# Nanobody mutations against the RasGAP SH2 domain

The target is the SH2 domain of bovine Ras GTPase-activating protein 1.

Target sequence: WFHGKISKQEAYNLLMTVGQACSFLVRPSDNTPGDYSLYFRTSENIQRFKICPTPNNQFMMGGRYYNSIGDIIDHYRKEQIVEGYYLKEPV

Starting nanobody, numbered sequentially: QLQLVESGGGLVQAGGSMRLSCAASGSISGYVMGWHRQAPGKQRELVAAIDDDKTAYDDSVKGRFTISRDNTKNTVYLQMNSLKVEDTAVYYCARSKSEGEFTFGYWGQGTQVTVSS

Folding the sequences together gives this model.
């Protein structure tokens, strides 16, 4: 699920061509070095969520703190990331 | 308020072609435009999207459908080739809420496409 060297457009293309609803990927942010973005495909949309590293070697997403990006993914496999949707298939 | 009006739908035989048009009442420049479809009993799904000159297609239509745009006419097109019965749906044009985002907030009323065997 981690894509260290793809653009925003390449991320959207992967989710459209390889993925399906509930597919996701993570890539580095273009705008802020050290930040990441989680891209999530629903039936109608592709949504993007910012992942911010913290000074305490954690990651923040949606006002919650995690010890790793893998822990963010594990959380949203069990909890809705968007109403009615869970993370399922990495691309 | 932005309005999107689809046209070009109708009845077509399997293996045939059809071109949909979407006229916008305002500027589409800088926005992501999408074609979505909703088959009976299914959720509306994103089928194709275009951001400037870059396109993305759902796997079910890749190689058969082509999205294009003319920003000077505020119009988006969907060329559909090699149509299948499973392509039968109401097709919706959509514009993103914000530039460069794939979250759609403006929708047309839809145009019916029916593919007969």
């Amino acid at each position: 699920w981690f894509h260290g060297k793809i653009s925003k457009q390449e991320a959207y293309n992967l989710l459209m061509t390889v993925g399906q609803a509930c597919s996701f990927l993570v890539r580095p942010s273009d705008n802020t070095p050290g930040d990441y973005s989680l891209y999530f495909r629903t039936s109608e949309n592709i949504q993007r969520f910012k992942i911010c590293p913290t000074p305490n070697n954690q990651f923040m997403m949606g006002g919650r703190y995690y010890n790793s990006i893998g822990d963010i993914i594990d959380h949203y496999r069990k909890e809705q990331i968007v109403e009615g949707y869970y993370l399922k298939e990495p691309v | 308020q932005l309005q999107l009006v689809e046209s070009g739908g109708g009845l077509v035989q399997a293996g045939g072609s059809m071109r949909l048009s979407c006229a916008a009442s305002g500027s589409i420049s800088g926005y992501v435009m999408g074609w979505h479809r909703q088959a009976p009993g299914k959720q509306r799904e994103l089928v194709a999207a275009i951001d400037d000159d870059k396109t993305a297609y759902d796997d079910s239509v890749k190689g058969r459908f082509t999205i294009s745009r003319d920003n000077t006419k505020n119009t988006v097109y969907l060329q559909m080739n090699s149509l299948k019965v499973e392509d039968t749906a109401v097709y919706y044009c959509a514009r993103s809420k914000s530039e460069g985002e794939f979250t759609f907030g403006y929708w047309g009323q839809g145009t019916q496409v029916t593919v007969s065997s």

All structures and binding outcomes here are predictions, with no measurements behind them.

## Design 1: K54L+G100D

What do leucine in CDR2 and aspartate in CDR3 do?

Prediction: The design is expected to be a far weaker binder than the start. Originally, K54 rests against target Q9, and G100 grazes target K8 and Y12. The mutant cannot be placed reliably, so its contacts are unknown.

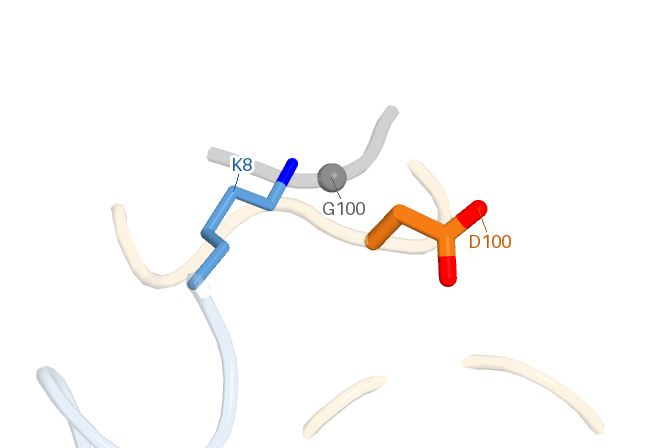
G100D near target K8, with the old residue gray, the new one orange and the target blue. Dashes in these pictures mark polar contacts in a single prediction; a bond that most other predictions lack is treated as absent in the text.

## Design 2: T55S+G100Q+E101Q

What about serine at 55 with two CDR3 glutamines?

Prediction: This design is predicted to bind worse than the start. Its placement is uncertain, but E101Q removes the charge behind a salt bridge to target R48, which may contribute.

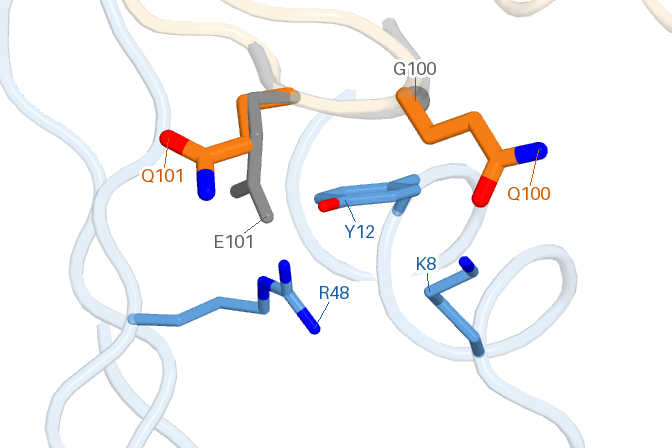
G100Q+E101Q with target K8, Y12 and R48.

## Design 3: T103L

How does leucine compare with threonine at CDR3 position 103?

Prediction: Predicted binding is stronger, making this the best design so far. T103 only brushes target N45, I46 and Q47, whereas L103 packs against N45 and Q47. The longer side chain probably reaches this surface more easily.

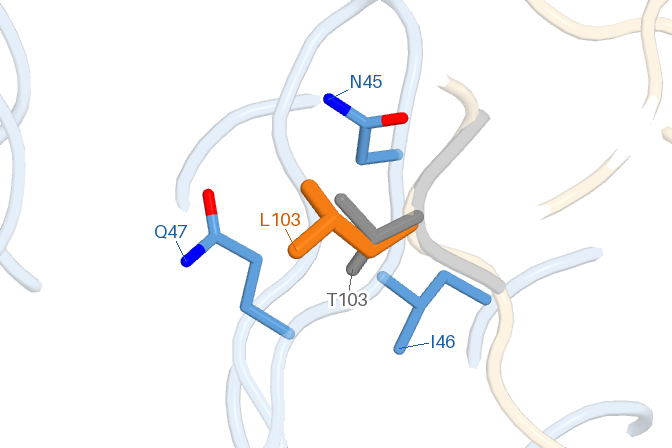
T103L with target N45, I46 and Q47.

## Design 4: F102W+L103Y

What happens with larger, aromatic side chains at 102 and 103?

Prediction: The pair is predicted to bind better than design 3, and both mutations carry forward. W102 retains phenylalanine's packing against target Y12 and I46 and its backbone hydrogen bond with I46, and also reaches target M16. Y103 keeps leucine's partners. The added hydrophobic contact may explain the gain, though neither mutation is tested alone.

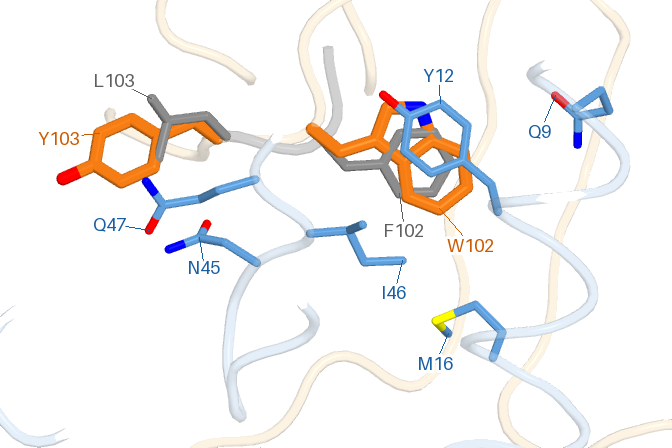
F102W+L103Y with target Q9, Y12, M16, N45, I46 and Q47.

## Design 5: D58Y+F104Y

How do tyrosines at 58 and 104 fare?

Prediction: Predicted binding is much weaker than for design 4. No dependable complex emerges. Tyrosine cannot reproduce the salt bridge from CDR2's D58 to target R41, and changing F104 might disturb its backbone hydrogen bond to target N45.

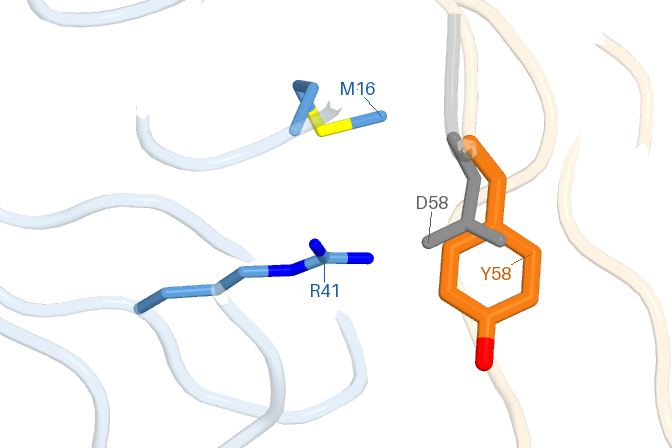
D58Y overlaid on the earlier design's pose, with target M16 and R41.

## Design 6: A56L+Y103D

What follows from leucine at 56 and aspartate at 103?

Prediction: A far weaker binder than design 4 is expected. In CDR2, A56 sits against the target's helical N13 and M16; L56 meets Y12 and N13 instead, perhaps because its bulk shifts the fit. D103 gives up tyrosine's packing and only skims target N45.

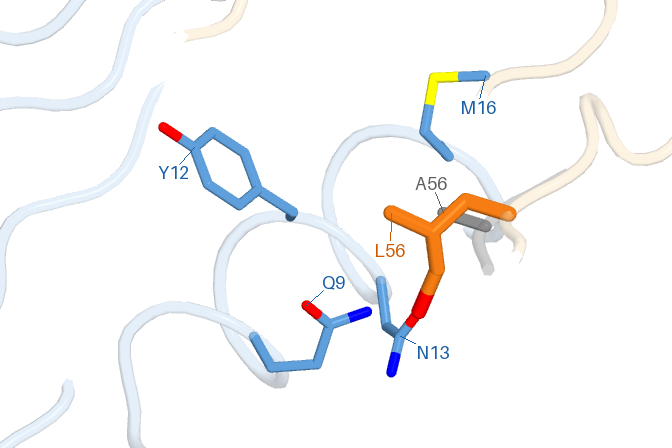
A56L with target Q9, Y12, N13 and M16.

## Design 7: T55V+Y57N+W102S

What if valine enters at 55 while two aromatics become small and polar?

Prediction: The design is predicted to bind far worse than design 4. Its pose is unresolved. T55 and Y57 touch the target only lightly, so losing W102's broad hydrophobic contact is a plausible cause.

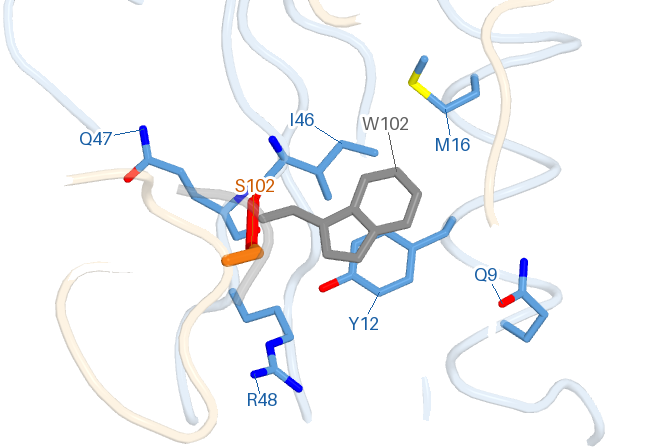
W102S with target Q9, Y12, M16, I46, Q47 and R48.

## Design 8: F104H

How does histidine compare with phenylalanine at 104?

Prediction: This mutation alone makes predicted binding much weaker than for design 4. The mutant has no reliable pose. F104 bonds to target N45 through its backbone, so that contact does not explain the side-chain preference.

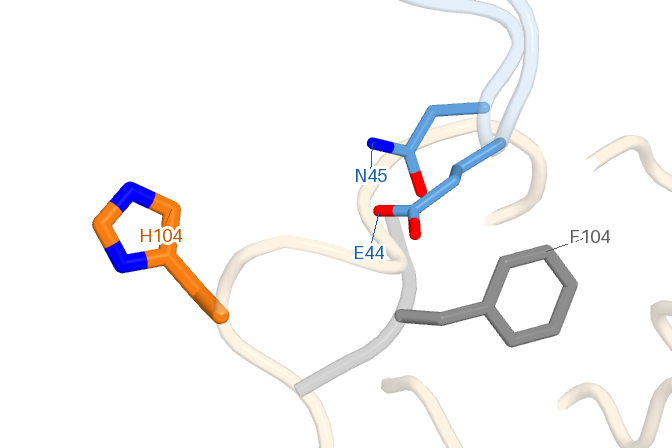
F104H overlaid on the earlier design's pose, with target E44 and N45.

## Design 9: T55L

What does leucine do at CDR2 position 55?

Prediction: Predicted binding is about the same, and design 4 remains the best design so far. Both threonine and leucine merely graze target Q9 and N13, which probably explains the tolerance.

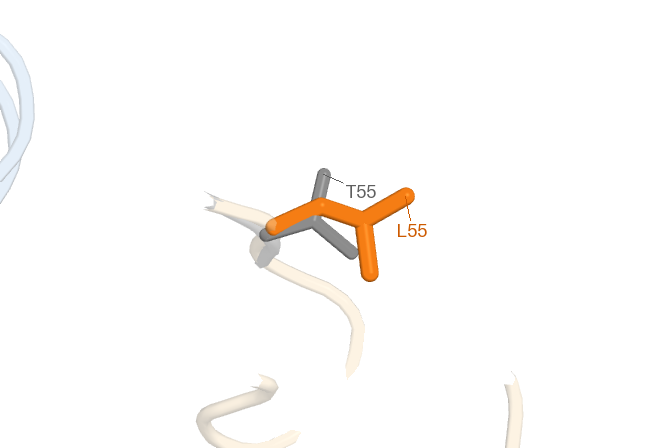
T55L, with no target residue near enough to draw.

## Design 10: K54L+E101F+W102F

What if two charged residues turn hydrophobic and 102 returns to phenylalanine?

Prediction: The design is expected to be a much weaker binder than design 4. Its contacts cannot be assigned. F101 cannot form the salt bridge to target R48, and F102 earlier lacked tryptophan's packing against target M16; either could matter, as could K54L.

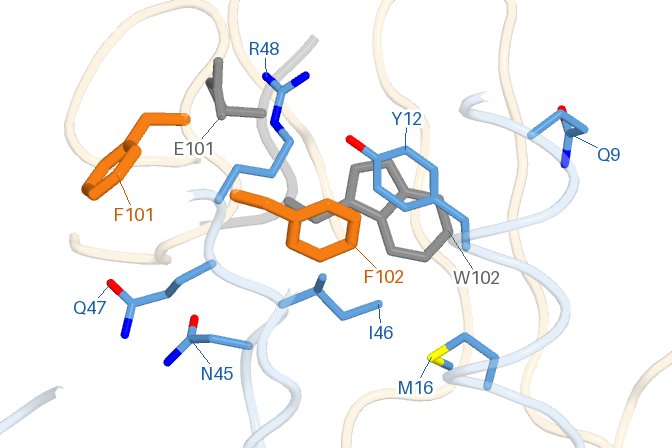
E101F+W102F with target Q9, Y12, M16, N45, I46, Q47 and R48.

## Design 11: G100K+Y103I

How do lysine at 100 and isoleucine at 103 fare?

Prediction: The pair is predicted to bind far worse than design 4. There, G100's backbone hydrogen-bonds to target K8. K100 loses that bond, possibly because the loop needs glycine's flexibility. I103 still packs against target Q47 but no longer against N45.

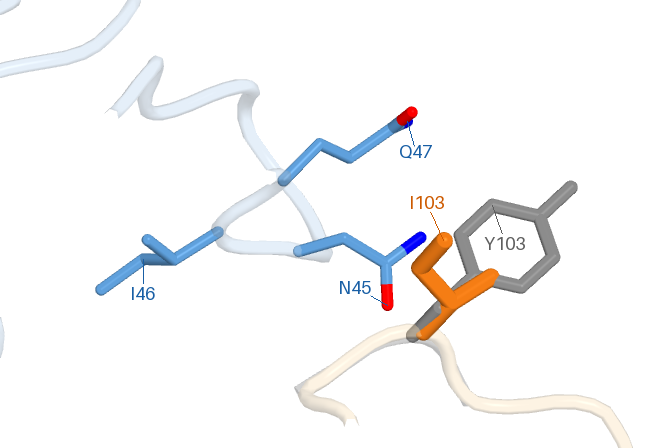
Y103I with target N45, I46 and Q47.

## Design 12: G100N+E101L+Y103L

What about asparagine at 100 with leucines at 101 and 103?

Prediction: Predicted binding is far weaker than for design 4. The complex cannot be modelled with confidence. Since L103 serves well in design 3, suspicion falls more on losing the glycine or E101's charge.

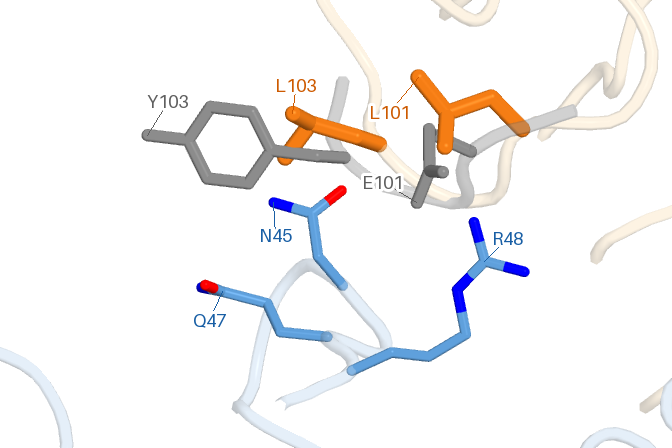
E101L+Y103L with target N45, Q47 and R48.

## Design 13: D58W+Y103K

What do tryptophan at 58 and lysine at 103 bring?

Prediction: A much weaker binder than design 4 is expected. No trustworthy pose results. As in design 5, a bulky aromatic replaces the acidic partner of target R41, a likely cost, although Y103K may share responsibility.

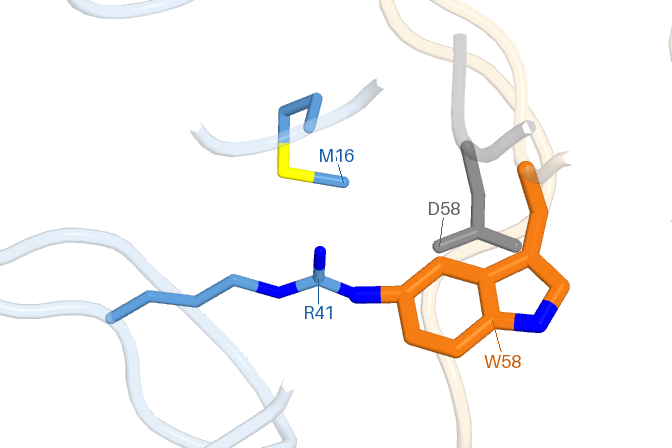
D58W with target M16 and R41.

## Design 14: K54H+T55P+Y103T

What if CDR2 takes histidine and proline while 103 returns to threonine?

Prediction: This design is predicted to bind better than design 4, and all three mutations carry forward. H54 keeps lysine's packing against target Q9 and adds a hydrogen bond to it. P55 scarcely meets target N13 but may stiffen the loop. T103 has only glancing contacts, so the CDR2 changes plausibly outweigh the lost tyrosine packing, though their effects are not separated.

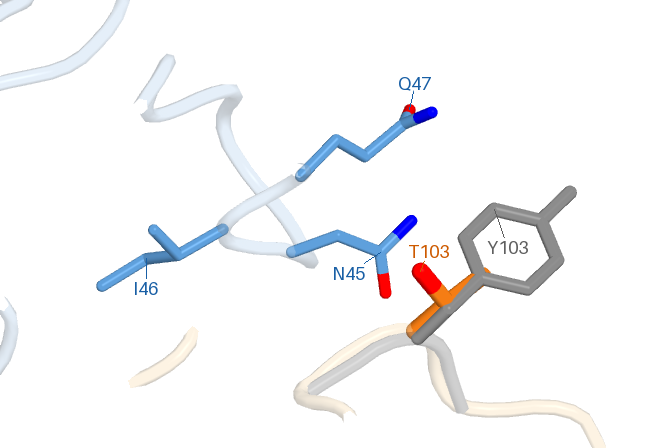
Y103T with target N45, I46 and Q47.

## Design 15: T103S+F104S

How do serines at 103 and 104 fare?

Prediction: Predicted binding is much weaker than for design 14. The new contacts are undetermined. T103 makes little contact, and design 8 suggests that losing F104 could be enough.

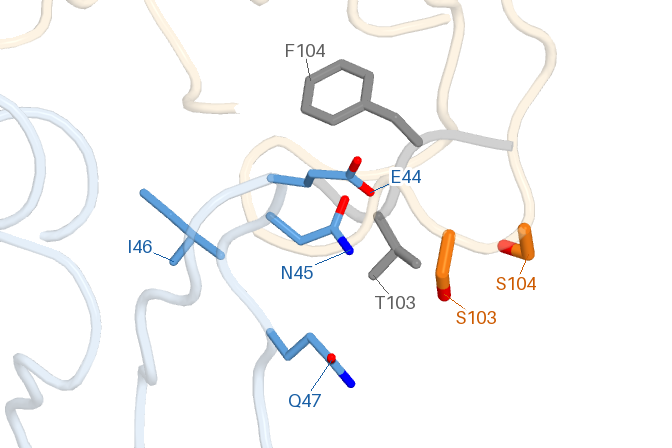
T103S+F104S overlaid on the earlier design's pose, with target E44, N45, I46 and Q47.

## Design 16: P55T+A56T+F104Q

What happens with threonines at 55 and 56 and glutamine at 104?

Prediction: The design is predicted to bind far worse than design 14. It lacks a convincing pose. Replacing F104 is again suspect, but removing the proline or enlarging A56 beside target N13 and M16 may also contribute.

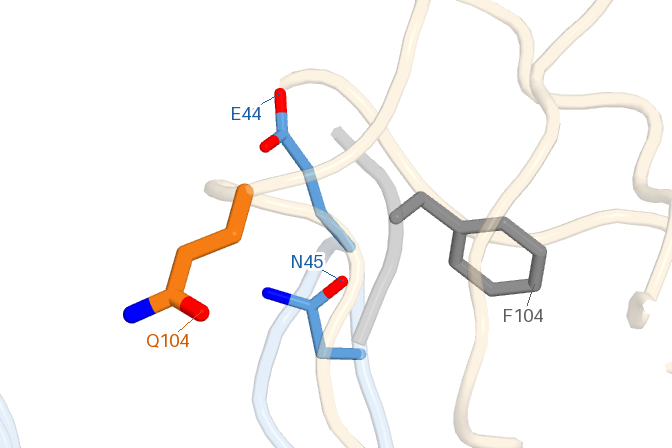
F104Q overlaid on the earlier design's pose, with target E44 and N45.

## The resulting design: K54H+T55P+F102W

Design 14 is the best overall and is expected to be a far stronger binder than the start.

Final sequence: QLQLVESGGGLVQAGGSMRLSCAASGSISGYVMGWHRQAPGKQRELVAAIDDDHPAYDDSVKGRFTISRDNTKNTVYLQMNSLKVEDTAVYYCARSKSEGEWTFGYWGQGTQVTVSS

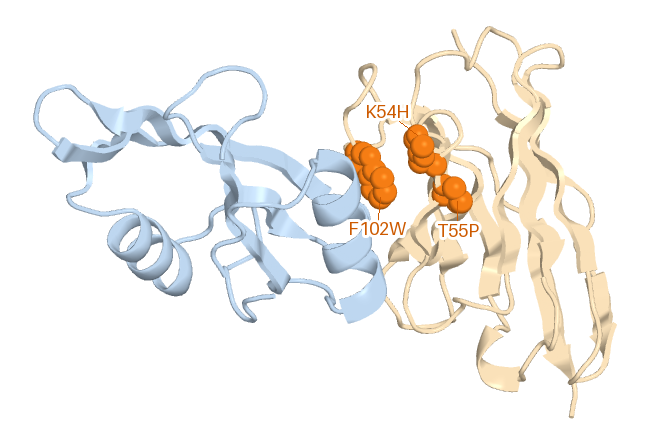
The final complex, with the target pale blue, the binder pale orange and side chains that differ from the start as orange spheres.

## What this target wants from a binder

In CDR3, the predictions favor a large aromatic at 102, with tryptophan spanning target Y12, M16 and I46. They also favor G100 and F104, whose backbones bond to target K8 and N45, respectively. Position 103 accepts leucine, tyrosine or threonine, depending on context.

In CDR2, they favor histidine at 54 for hydrogen bonding to target Q9, alongside P55, a small A56 against the helix, and an acidic D58 facing target R41.

The framework, never varied here, also carries the interface. Binder H36, R44, L46 and W107 surround target E44, with R44 supplying a salt bridge, while binder D59 and K62 meet target M16 and T17.

The predictions argue against replacing F104, the only position where a loss is isolated. Combined mutations also suggest avoiding side chains at 100, bulk at 56, aromatics at 58, serine at 102 and charge at 103. Keeping E101 looks prudent too, although its salt bridge to target R48 is not among the final modelled contacts.